Interviewer: The target is bacterial small ribosomal subunit protein uS17: MKQNQARKQTRIGVVIGTKMQKTVTVLVERQVQHPLYKKFIRRKKKYLAHDEYEKCKVGDVVRIVETRPISKRKRWRVQEIIGLSPSKEKTIEEKKNDTSSDTSQSS

The starting binder is an antibody Fv: VH: DVKLVESGGGLVKLGGSLKLSCAASGFTLSDFSMSWVRQTPEKRLELVATIYDSFDLKYHPDTMKGRFTISRDNAKNTLYLQMSSLKSEDTALYYCARDLEYDDTEIAYWGQGTTLTVSS VL: DVVMTQTPLSLPVSLGDPASISCRSSQSLLLSDGDNLLHWYLQKPGQSPKLLIYKASNRFSGVPDKFSGSGSGTDFTLKISRVEAEDQGVYFCSQSLKGRPTFGGGTKLEIK

Predicted structure:
Amino acid sequence: MKQNQARKQTRIGVVIGTKMQKTVTVLVERQVQHPLYKKFIRRKKKYLAHDEYEKCKVGDVVRIVETRPISKRKRWRVQEIIGLSPSKEKTIEEKKNDTSSDTSQSS
Amino acid sequence: DVKLVESGGGLVKLGGSLKLSCAASGFTLSDFSMSWVRQTPEKRLELVATIYDSFDLKYHPDTMKGRFTISRDNAKNTLYLQMSSLKSEDTALYYCARDLEYDDTEIAYWGQGTTLTVSS
Amino acid sequence: DVVMTQTPLSLPVSLGDPASISCRSSQSLLLSDGDNLLHWYLQKPGQSPKLLIYKASNRFSGVPDKFSGSGSGTDFTLKISRVEAEDQGVYFCSQSLKGRPTFGGGTKLEIK
Repeated sequence: MKQNQARKQTRIGVVIGTKMQKTVTVLVERQVQHPLYKKFIRRKKKYLAHDEYEKCKVGDVVRIVETRPISKRKRWRVQEIIGLSPSKEKTIEEKKNDTSSDTSQSS
Repeated sequence: DVKLVESGGGLVKLGGSLKLSCAASGFTLSDFSMSWVRQTPEKRLELVATIYDSFDLKYHPDTMKGRFTISRDNAKNTLYLQMSSLKSEDTALYYCARDLEYDDTEIAYWGQGTTLTVSS
Repeated sequence: DVVMTQTPLSLPVSLGDPASISCRSSQSLLLSDGDNLLHWYLQKPGQSPKLLIYKASNRFSGVPDKFSGSGSGTDFTLKISRVEAEDQGVYFCSQSLKGRPTFGGGTKLEIK
């Protein structure tokens, strides 16, 4: 019987950097309500996430999950590649018009 | 207390359009991924659309693409589903759904549903 | 698409007896971190679905400990240790890979 497992935090964001070995930079944007003005504003935060198999590309939509620190600044890892960002999907659509078609569900 | 109340269902002719609403209370809508899930007359559950809490990224299954659009108004704490080009197989009970935790994707909370009937 | 297959489709049970429901997926639901993205719901007559078990074996808040989930990968089981009248309804399994759930066909549990 498994009990008292800590619940891990997750984030969904877009990969904006892949230059580091087995590490991706993930941008997360949320709308939060300003505590004084009550208007919704956009807040962006960058996360360093471990990409063990180096499958992520810039423009991928990913879920990252909290993990034990892999290094000083790397407390997250890529759990899943969910899809492509809207701008990346648009680029692929334009390539389909110019070349042979690909499935929209790749990557 | 998490509460989701769907509205806007009704009888619509083939090819017609309808917009469903889901009023959320007890939580801030923009903090969670939200979904529309429908239950067919045969009692099958099917995902209709998901809106993620980051960048308002959206997913629609292929059978819904181009016909259904999920959206939300965070100031009103309300989720929407715009439906067009309705087919008889779209007849179903439509549920608004929220995931369990911040950025998790397992559905934990369901509304009571609103019925859409598409007549021939 | 991930296909979810439940058995049995109908489960008549005597009051007080245990019950067991099987769910099989067409793809592994096991993530590299050990989580299985398999969830169980109960839809009582006239109600919306309610979460019972998430990630194969974790009981949702307020769910009695007579409900337990097990399994990994592609084969999963929901067990009810002692069935009572309030446990009647349709049980659904669901996977949530990529935040794109698909659902099993349901198992109708009735007191016979």

How does it sit?

Designer: With each chain numbered sequentially, heavy CDR-H2 lies against the target strands carrying I12 and E29. Acidic residues in CDR-H3 pair with target R7 and R30, while the light chain meets the strand from R77 to I82. Every structure here, and every gain, loss or lack of change, is computed rather than measured.

Interviewer: The first trial makes heavy S33Y, heavy T105I and light R100K. What happens?

Designer: Heavy S33 grazes target I12, heavy T105 rests on target R63, and light R100 hydrogen-bonds to the backbone of target I82. The variant is expected to be a far weaker binder. It has no reliable pose, so the cause is unclear.

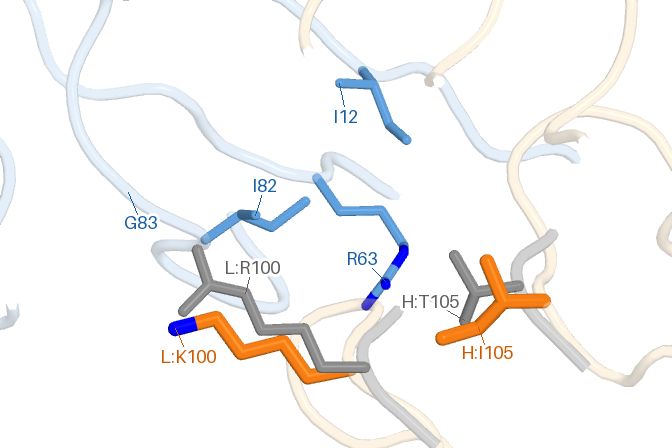
Light R100K and heavy T105I are overlaid on the earlier pose, with old side chains gray, new ones orange, and target I12, R63, I82 and G83 blue. Here and below, any dashes link polar atoms that lie close in one sampled model; a bond that most other predictions lack is treated as absent in the text.

Interviewer: What about heavy F55H and Y102F with light D35T?

Designer: Heavy F55 covers target V14, L27, V28 and E29, heavy Y102 contacts target T10, R11 and R30, and light D35 brushes target Q79. A much weaker binder is expected, with no dependable placement. Histidine may be too polar for that largely hydrophobic patch, though its effect isn't isolated.

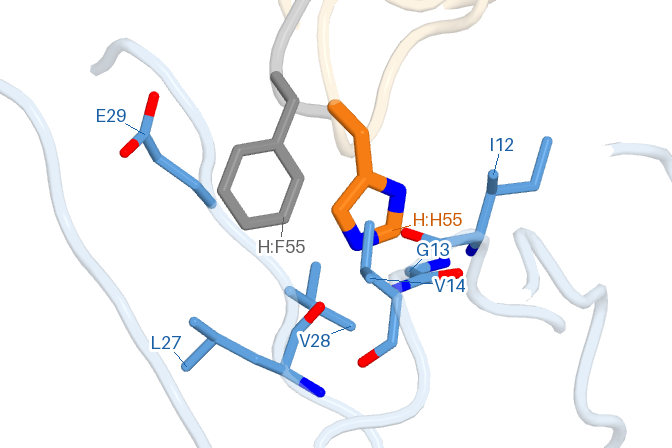
Heavy F55H is overlaid on the earlier pose beside target I12 to V14 and L27 to E29.

Interviewer: And heavy F55L with D104G, where the aspartate bonds to target R7 and T10?

Designer: This is expected to be a weaker binder. Leucine keeps the backbone hydrogen bond to target E29 but loses L27 and V28, glycine loses both of the aspartate's bonds, and the pose shifts. Leucine probably covers the patch less well than a phenyl ring.

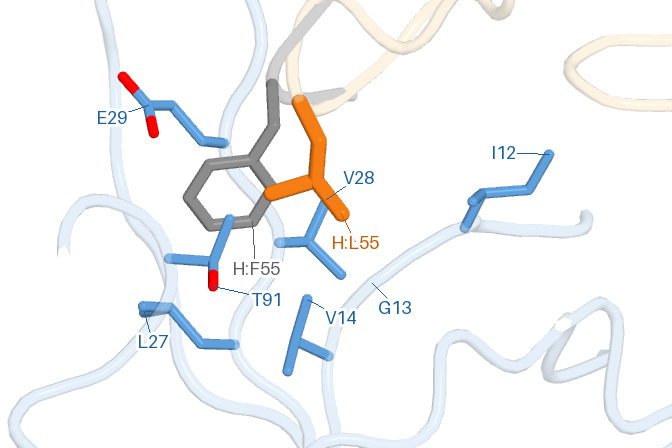
Heavy F55L is shown with target I12 to V14 and L27 to E29.

Interviewer: Suppose heavy Y102S and D104Y come with light Y54T, whose tyrosine hydrogen-bonds to target R7?

Designer: Predicted binding is about unchanged, so the start remains the running best. The pose shifts, heavy S102 keeps only its backbone bond to target T10, and neither heavy Y104 nor light T54 holds target R7. The contacts don't explain why these losses are tolerated.

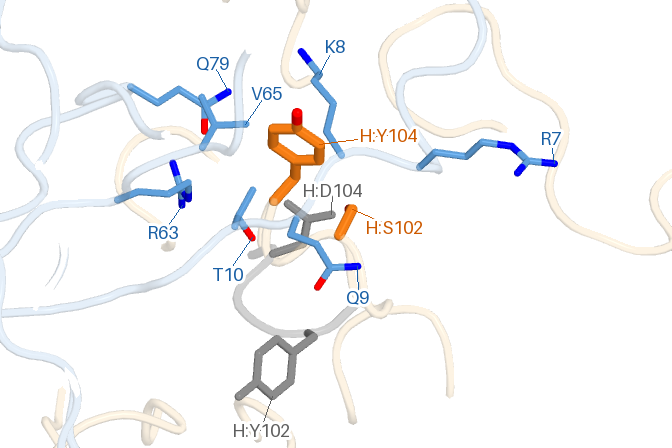
Heavy D104Y and Y102S appear with target R7 to T10, R63, V65 and Q79.

Interviewer: How do heavy S54T and Y102W fare?

Designer: Heavy S54 hydrogen-bonds to the target backbone at I12 and E29, and heavy Y102 to target R30. The pair is expected to make a stronger binder and becomes the running best. Threonine keeps the serine's bonds, while tryptophan lies against target R7. In the shifted pose, heavy D104 gains a salt bridge to target R63. That rearrangement may help, but neither mutation can take sole credit.

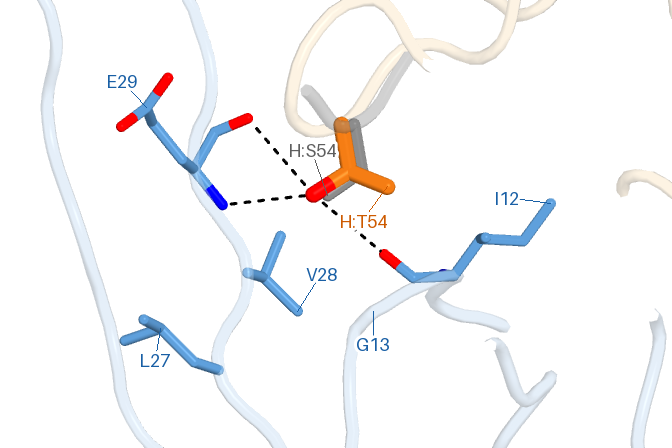
Heavy S54T is shown with target I12, G13 and L27 to E29.

Interviewer: From there, what do heavy D31Y and light R100E do?

Designer: The backbone of heavy D31 bonds to target R30, and light R100 still reaches target I82. The expectation is a far weaker binder, without a trustworthy pose. Glutamate's side chain cannot donate arginine's hydrogen bond, but the lysine variant also suffers, so arginine's shape may matter beyond its charge.

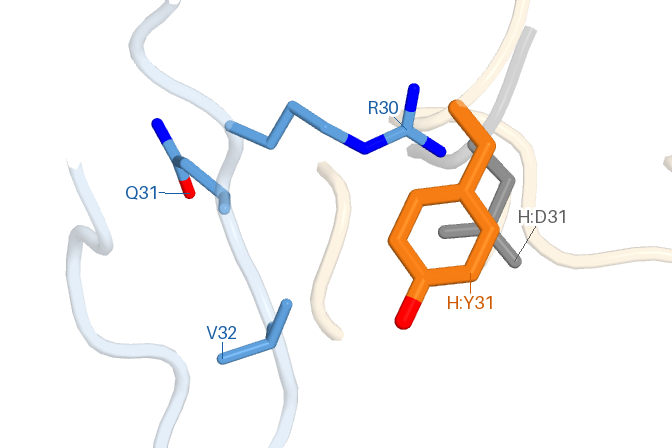
Heavy D31Y is overlaid on the earlier pose near target R30, Q31 and V32.

Interviewer: And heavy Y52P with light L97I?

Designer: Heavy Y52 lies across target I12 and I82, while light L97 skims target E80. This too is expected to be a far weaker binder, and its placement is uncertain. Proline removes the aromatic cover from two isoleucines and may distort CDR-H2.

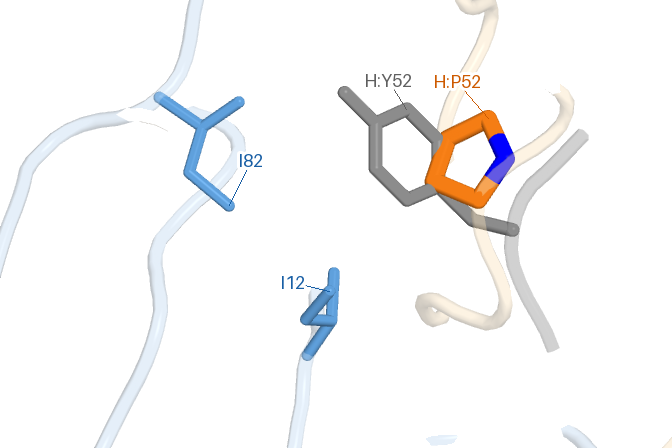
Heavy Y52P is overlaid on the earlier pose beside target I12 and I82.

Interviewer: What if heavy F55L comes with heavy W102T and light L37I?

Designer: Heavy F55 covers its patch, heavy W102 meets target R7 and T10, and light L37 just reaches target E80. A weaker binder is expected. Heavy L55 again misses target L27 and V28, and as the pose shifts, heavy D104 lets go of target T10 and I12. The repeated loss suggests that heavy 55 needs its ring.

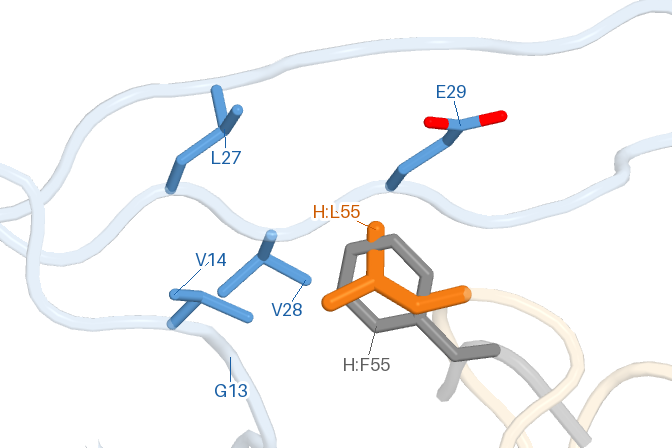
Heavy F55L appears with target G13, V14 and L27 to E29.

Interviewer: Heavy S30 and D56 both hydrogen-bond to target Q31. What follows from S30N and D56S?

Designer: The variant is expected to be a much weaker binder. Asparagine keeps its bond, but heavy S56 has no lasting contact. The pose moves, separating heavy D104 from target T10 and loosening light D33 against target R77. Losing one hold on Q31 may unsettle the wider interface.

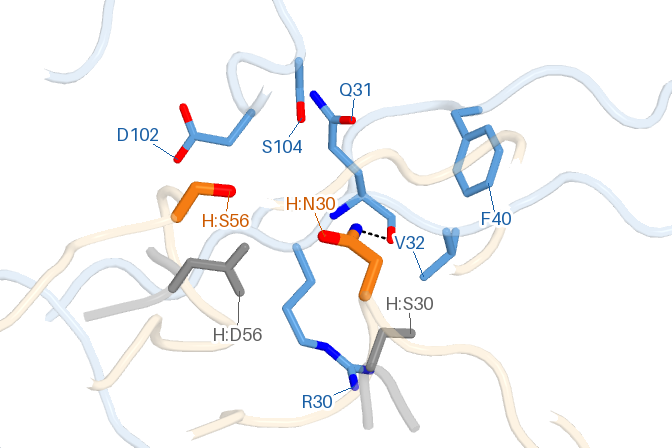
Heavy S30N and D56S appear with target R30 to V32, F40, D102 and S104.

Interviewer: How about heavy S30T and Y52D, at those contacts with target Q31, I12 and I82?

Designer: A far weaker binder is expected, with no credible pose. Putting a charge against two isoleucines is plausibly costly, although the threonine could contribute.

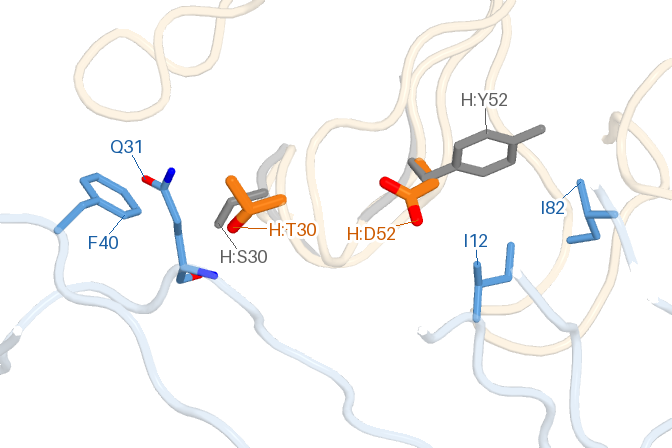
Heavy Y52D and S30T are overlaid on the earlier pose near target I12, Q31, F40 and I82.

Interviewer: What do heavy D53R and T105S bring?

Designer: Heavy D53 forms a salt bridge with target R30, and heavy T105 leans on target R63. The result is expected to be a stronger binder, and both mutations carry forward. Heavy R53 now sits near target R11 and R30, like charges that don't explain a gain. However, serine hydrogen-bonds to target R63, and heavy D103 gains a bond to the backbone of target I12, which may outweigh the repulsion.

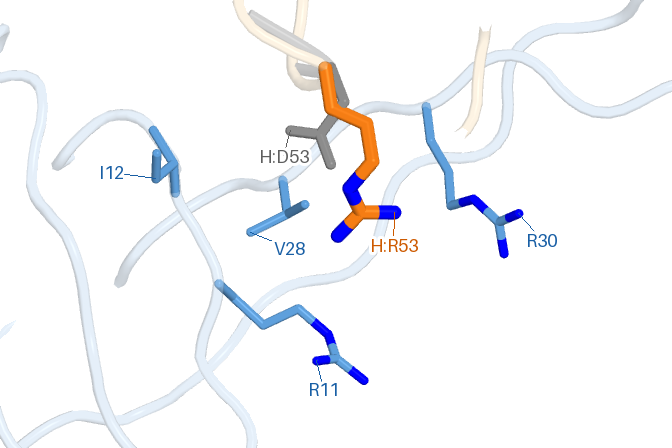
Heavy D53R is shown with target R11, I12, V28 and R30.

Interviewer: And heavy T54S with L57P?

Designer: Heavy T54 bonds to target I12 and E29, and heavy L57 nestles against target V61 and P86. Together the mutations give what is expected to be a weaker binder. Serine keeps the same contacts, proline trades target P86 for L84, and heavy S105 loses its bond to target R63. Proline's rigid backbone seems the likelier cause.

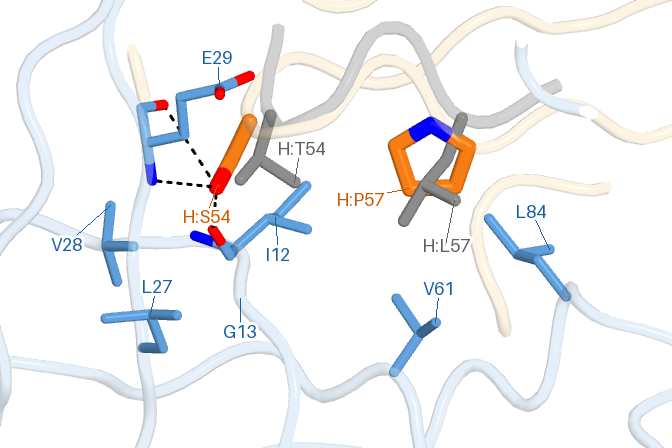
Heavy T54S and L57P appear with target I12, G13, L27 to E29, V61 and L84.

Interviewer: What if heavy T54S instead accompanies heavy E101D and light L37R?

Designer: Heavy T54 has those same bonds, heavy E101 pairs with target R7, and light L37 grazes target E80. This combination is expected to be a stronger binder and becomes the running best. Serine keeps both hydrogen bonds, while the shorter aspartate releases R7. Light R37, despite lying near target R63, hydrogen-bonds to target Q79, as light D35 now does too. That polar network may supply the gain, though no mutation is isolated.

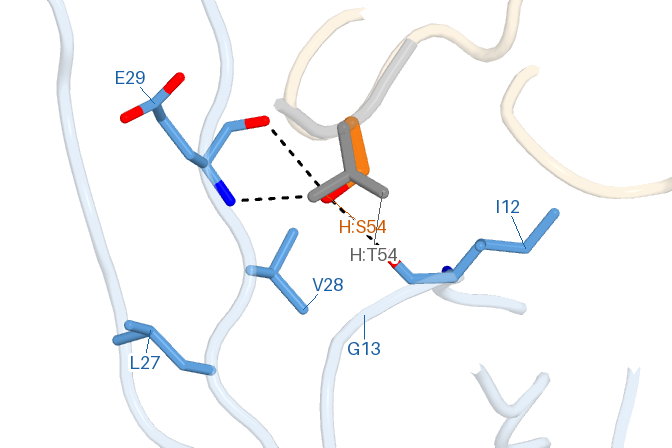
Heavy T54S is shown with target I12, G13 and L27 to E29.

Interviewer: Heavy R53D, W102Y and S105T restore three starting residues. With what effect?

Designer: In the running best, these positions touch target R30, R11 and R63, respectively. The reversion is expected to be a weaker binder. Aspartate doesn't recover its salt bridge, tyrosine makes only a backbone bond to target T10, and threonine keeps the bond to R63. Lost packing against the long side chains of target R11 and R30 may be responsible.

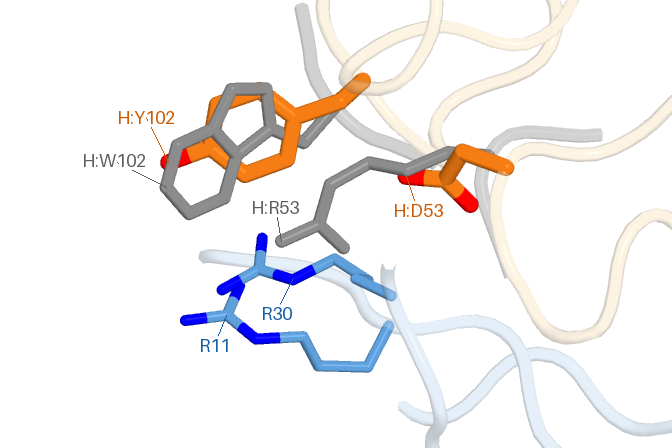
Heavy R53D and W102Y appear with target R11 and R30.

Interviewer: How do heavy L100I and D103N compare?

Designer: Heavy L100 scarcely meets target R7, whereas heavy D103 engages target T10, R11, I12 and R63. A weaker binder is expected. Isoleucine makes no stable contact, asparagine only brushes the target, and heavy F55 loses its backbone bond to target E29. The negative charge may help seat CDR-H3 on this basic surface.

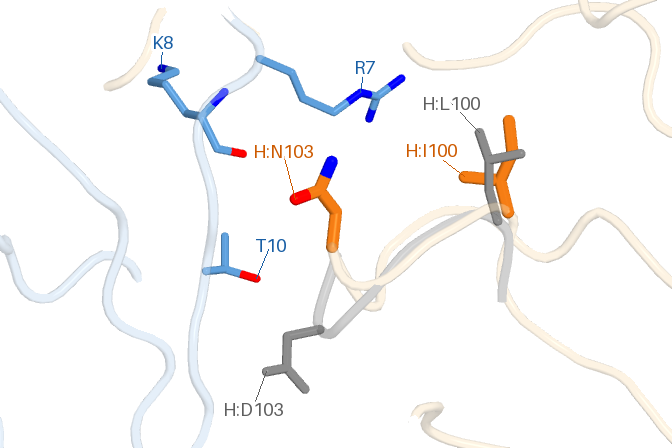
Heavy D103N and L100I appear near target R7, K8 and T10, with the old binder overlaid on the new pose.

Interviewer: And heavy L57V with light R100L?

Designer: The leucine rests on target V61 and P86, and the arginine bonds to target I82. This is expected to be a far weaker binder, with no reliable pose. Valine has less reach and leucine's side chain cannot hydrogen-bond, so either mutation could be responsible.

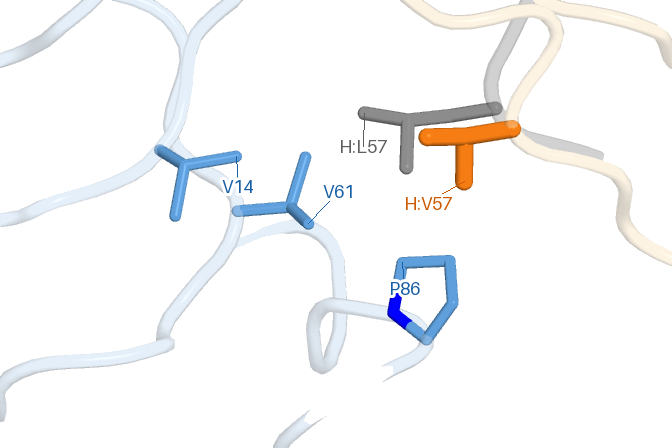
Heavy L57V is overlaid on the earlier pose beside target V14, V61 and P86.

Interviewer: Which design comes out best overall?

Designer: The one from the thirteenth trial: VH: DVKLVESGGGLVKLGGSLKLSCAASGFTLSDFSMSWVRQTPEKRLELVATIYRSFDLKYHPDTMKGRFTISRDNAKNTLYLQMSSLKSEDTALYYCARDLDWDDSEIAYWGQGTTLTVSS VL: DVVMTQTPLSLPVSLGDPASISCRSSQSLLLSDGDNRLHWYLQKPGQSPKLLIYKASNRFSGVPDKFSGSGSGTDFTLKISRVEAEDQGVYFCSQSLKGRPTFGGGTKLEIK

It carries heavy D53R, E101D, Y102W and T105S plus light L37R, with heavy 54 back to serine. It is expected to be a far stronger binder than the start, and its interface is confidently predicted.

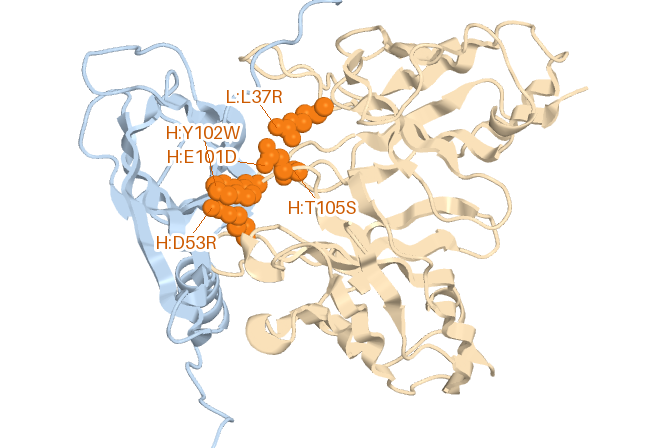
The final complex shows the target in pale blue and the binder in pale orange, with side chains that differ from the start as orange spheres.

Interviewer: What does this target want from a binder?

Designer: The predictions favor a hydrophobic core in CDR-H2: aromatic heavy Y52 on target I12, heavy F55 across target V14 and L27 to E29, and heavy L57 on target V61 and P86. A small hydroxyl residue at heavy 54 bonds to the target backbone beside them.

Around that core, they favor large side chains at heavy 53 and 102 against target R30 and R11, aspartate at heavy 103, and a hydroxyl at heavy 105 for target R63. In the light chain, they favor polar partners for target Q79 at positions 33, 35 and 37, and arginine at 100 for the backbone of target I82.

They disfavor proline or smaller side chains at the hydrophobic positions, replacing light R100, and changing heavy S30 and D56 together, although every trial combines mutations, so these preferences are inferences. Even on this arginine-rich surface, packing and hydrogen bonds appear to guide predicted binding better than charge matching alone.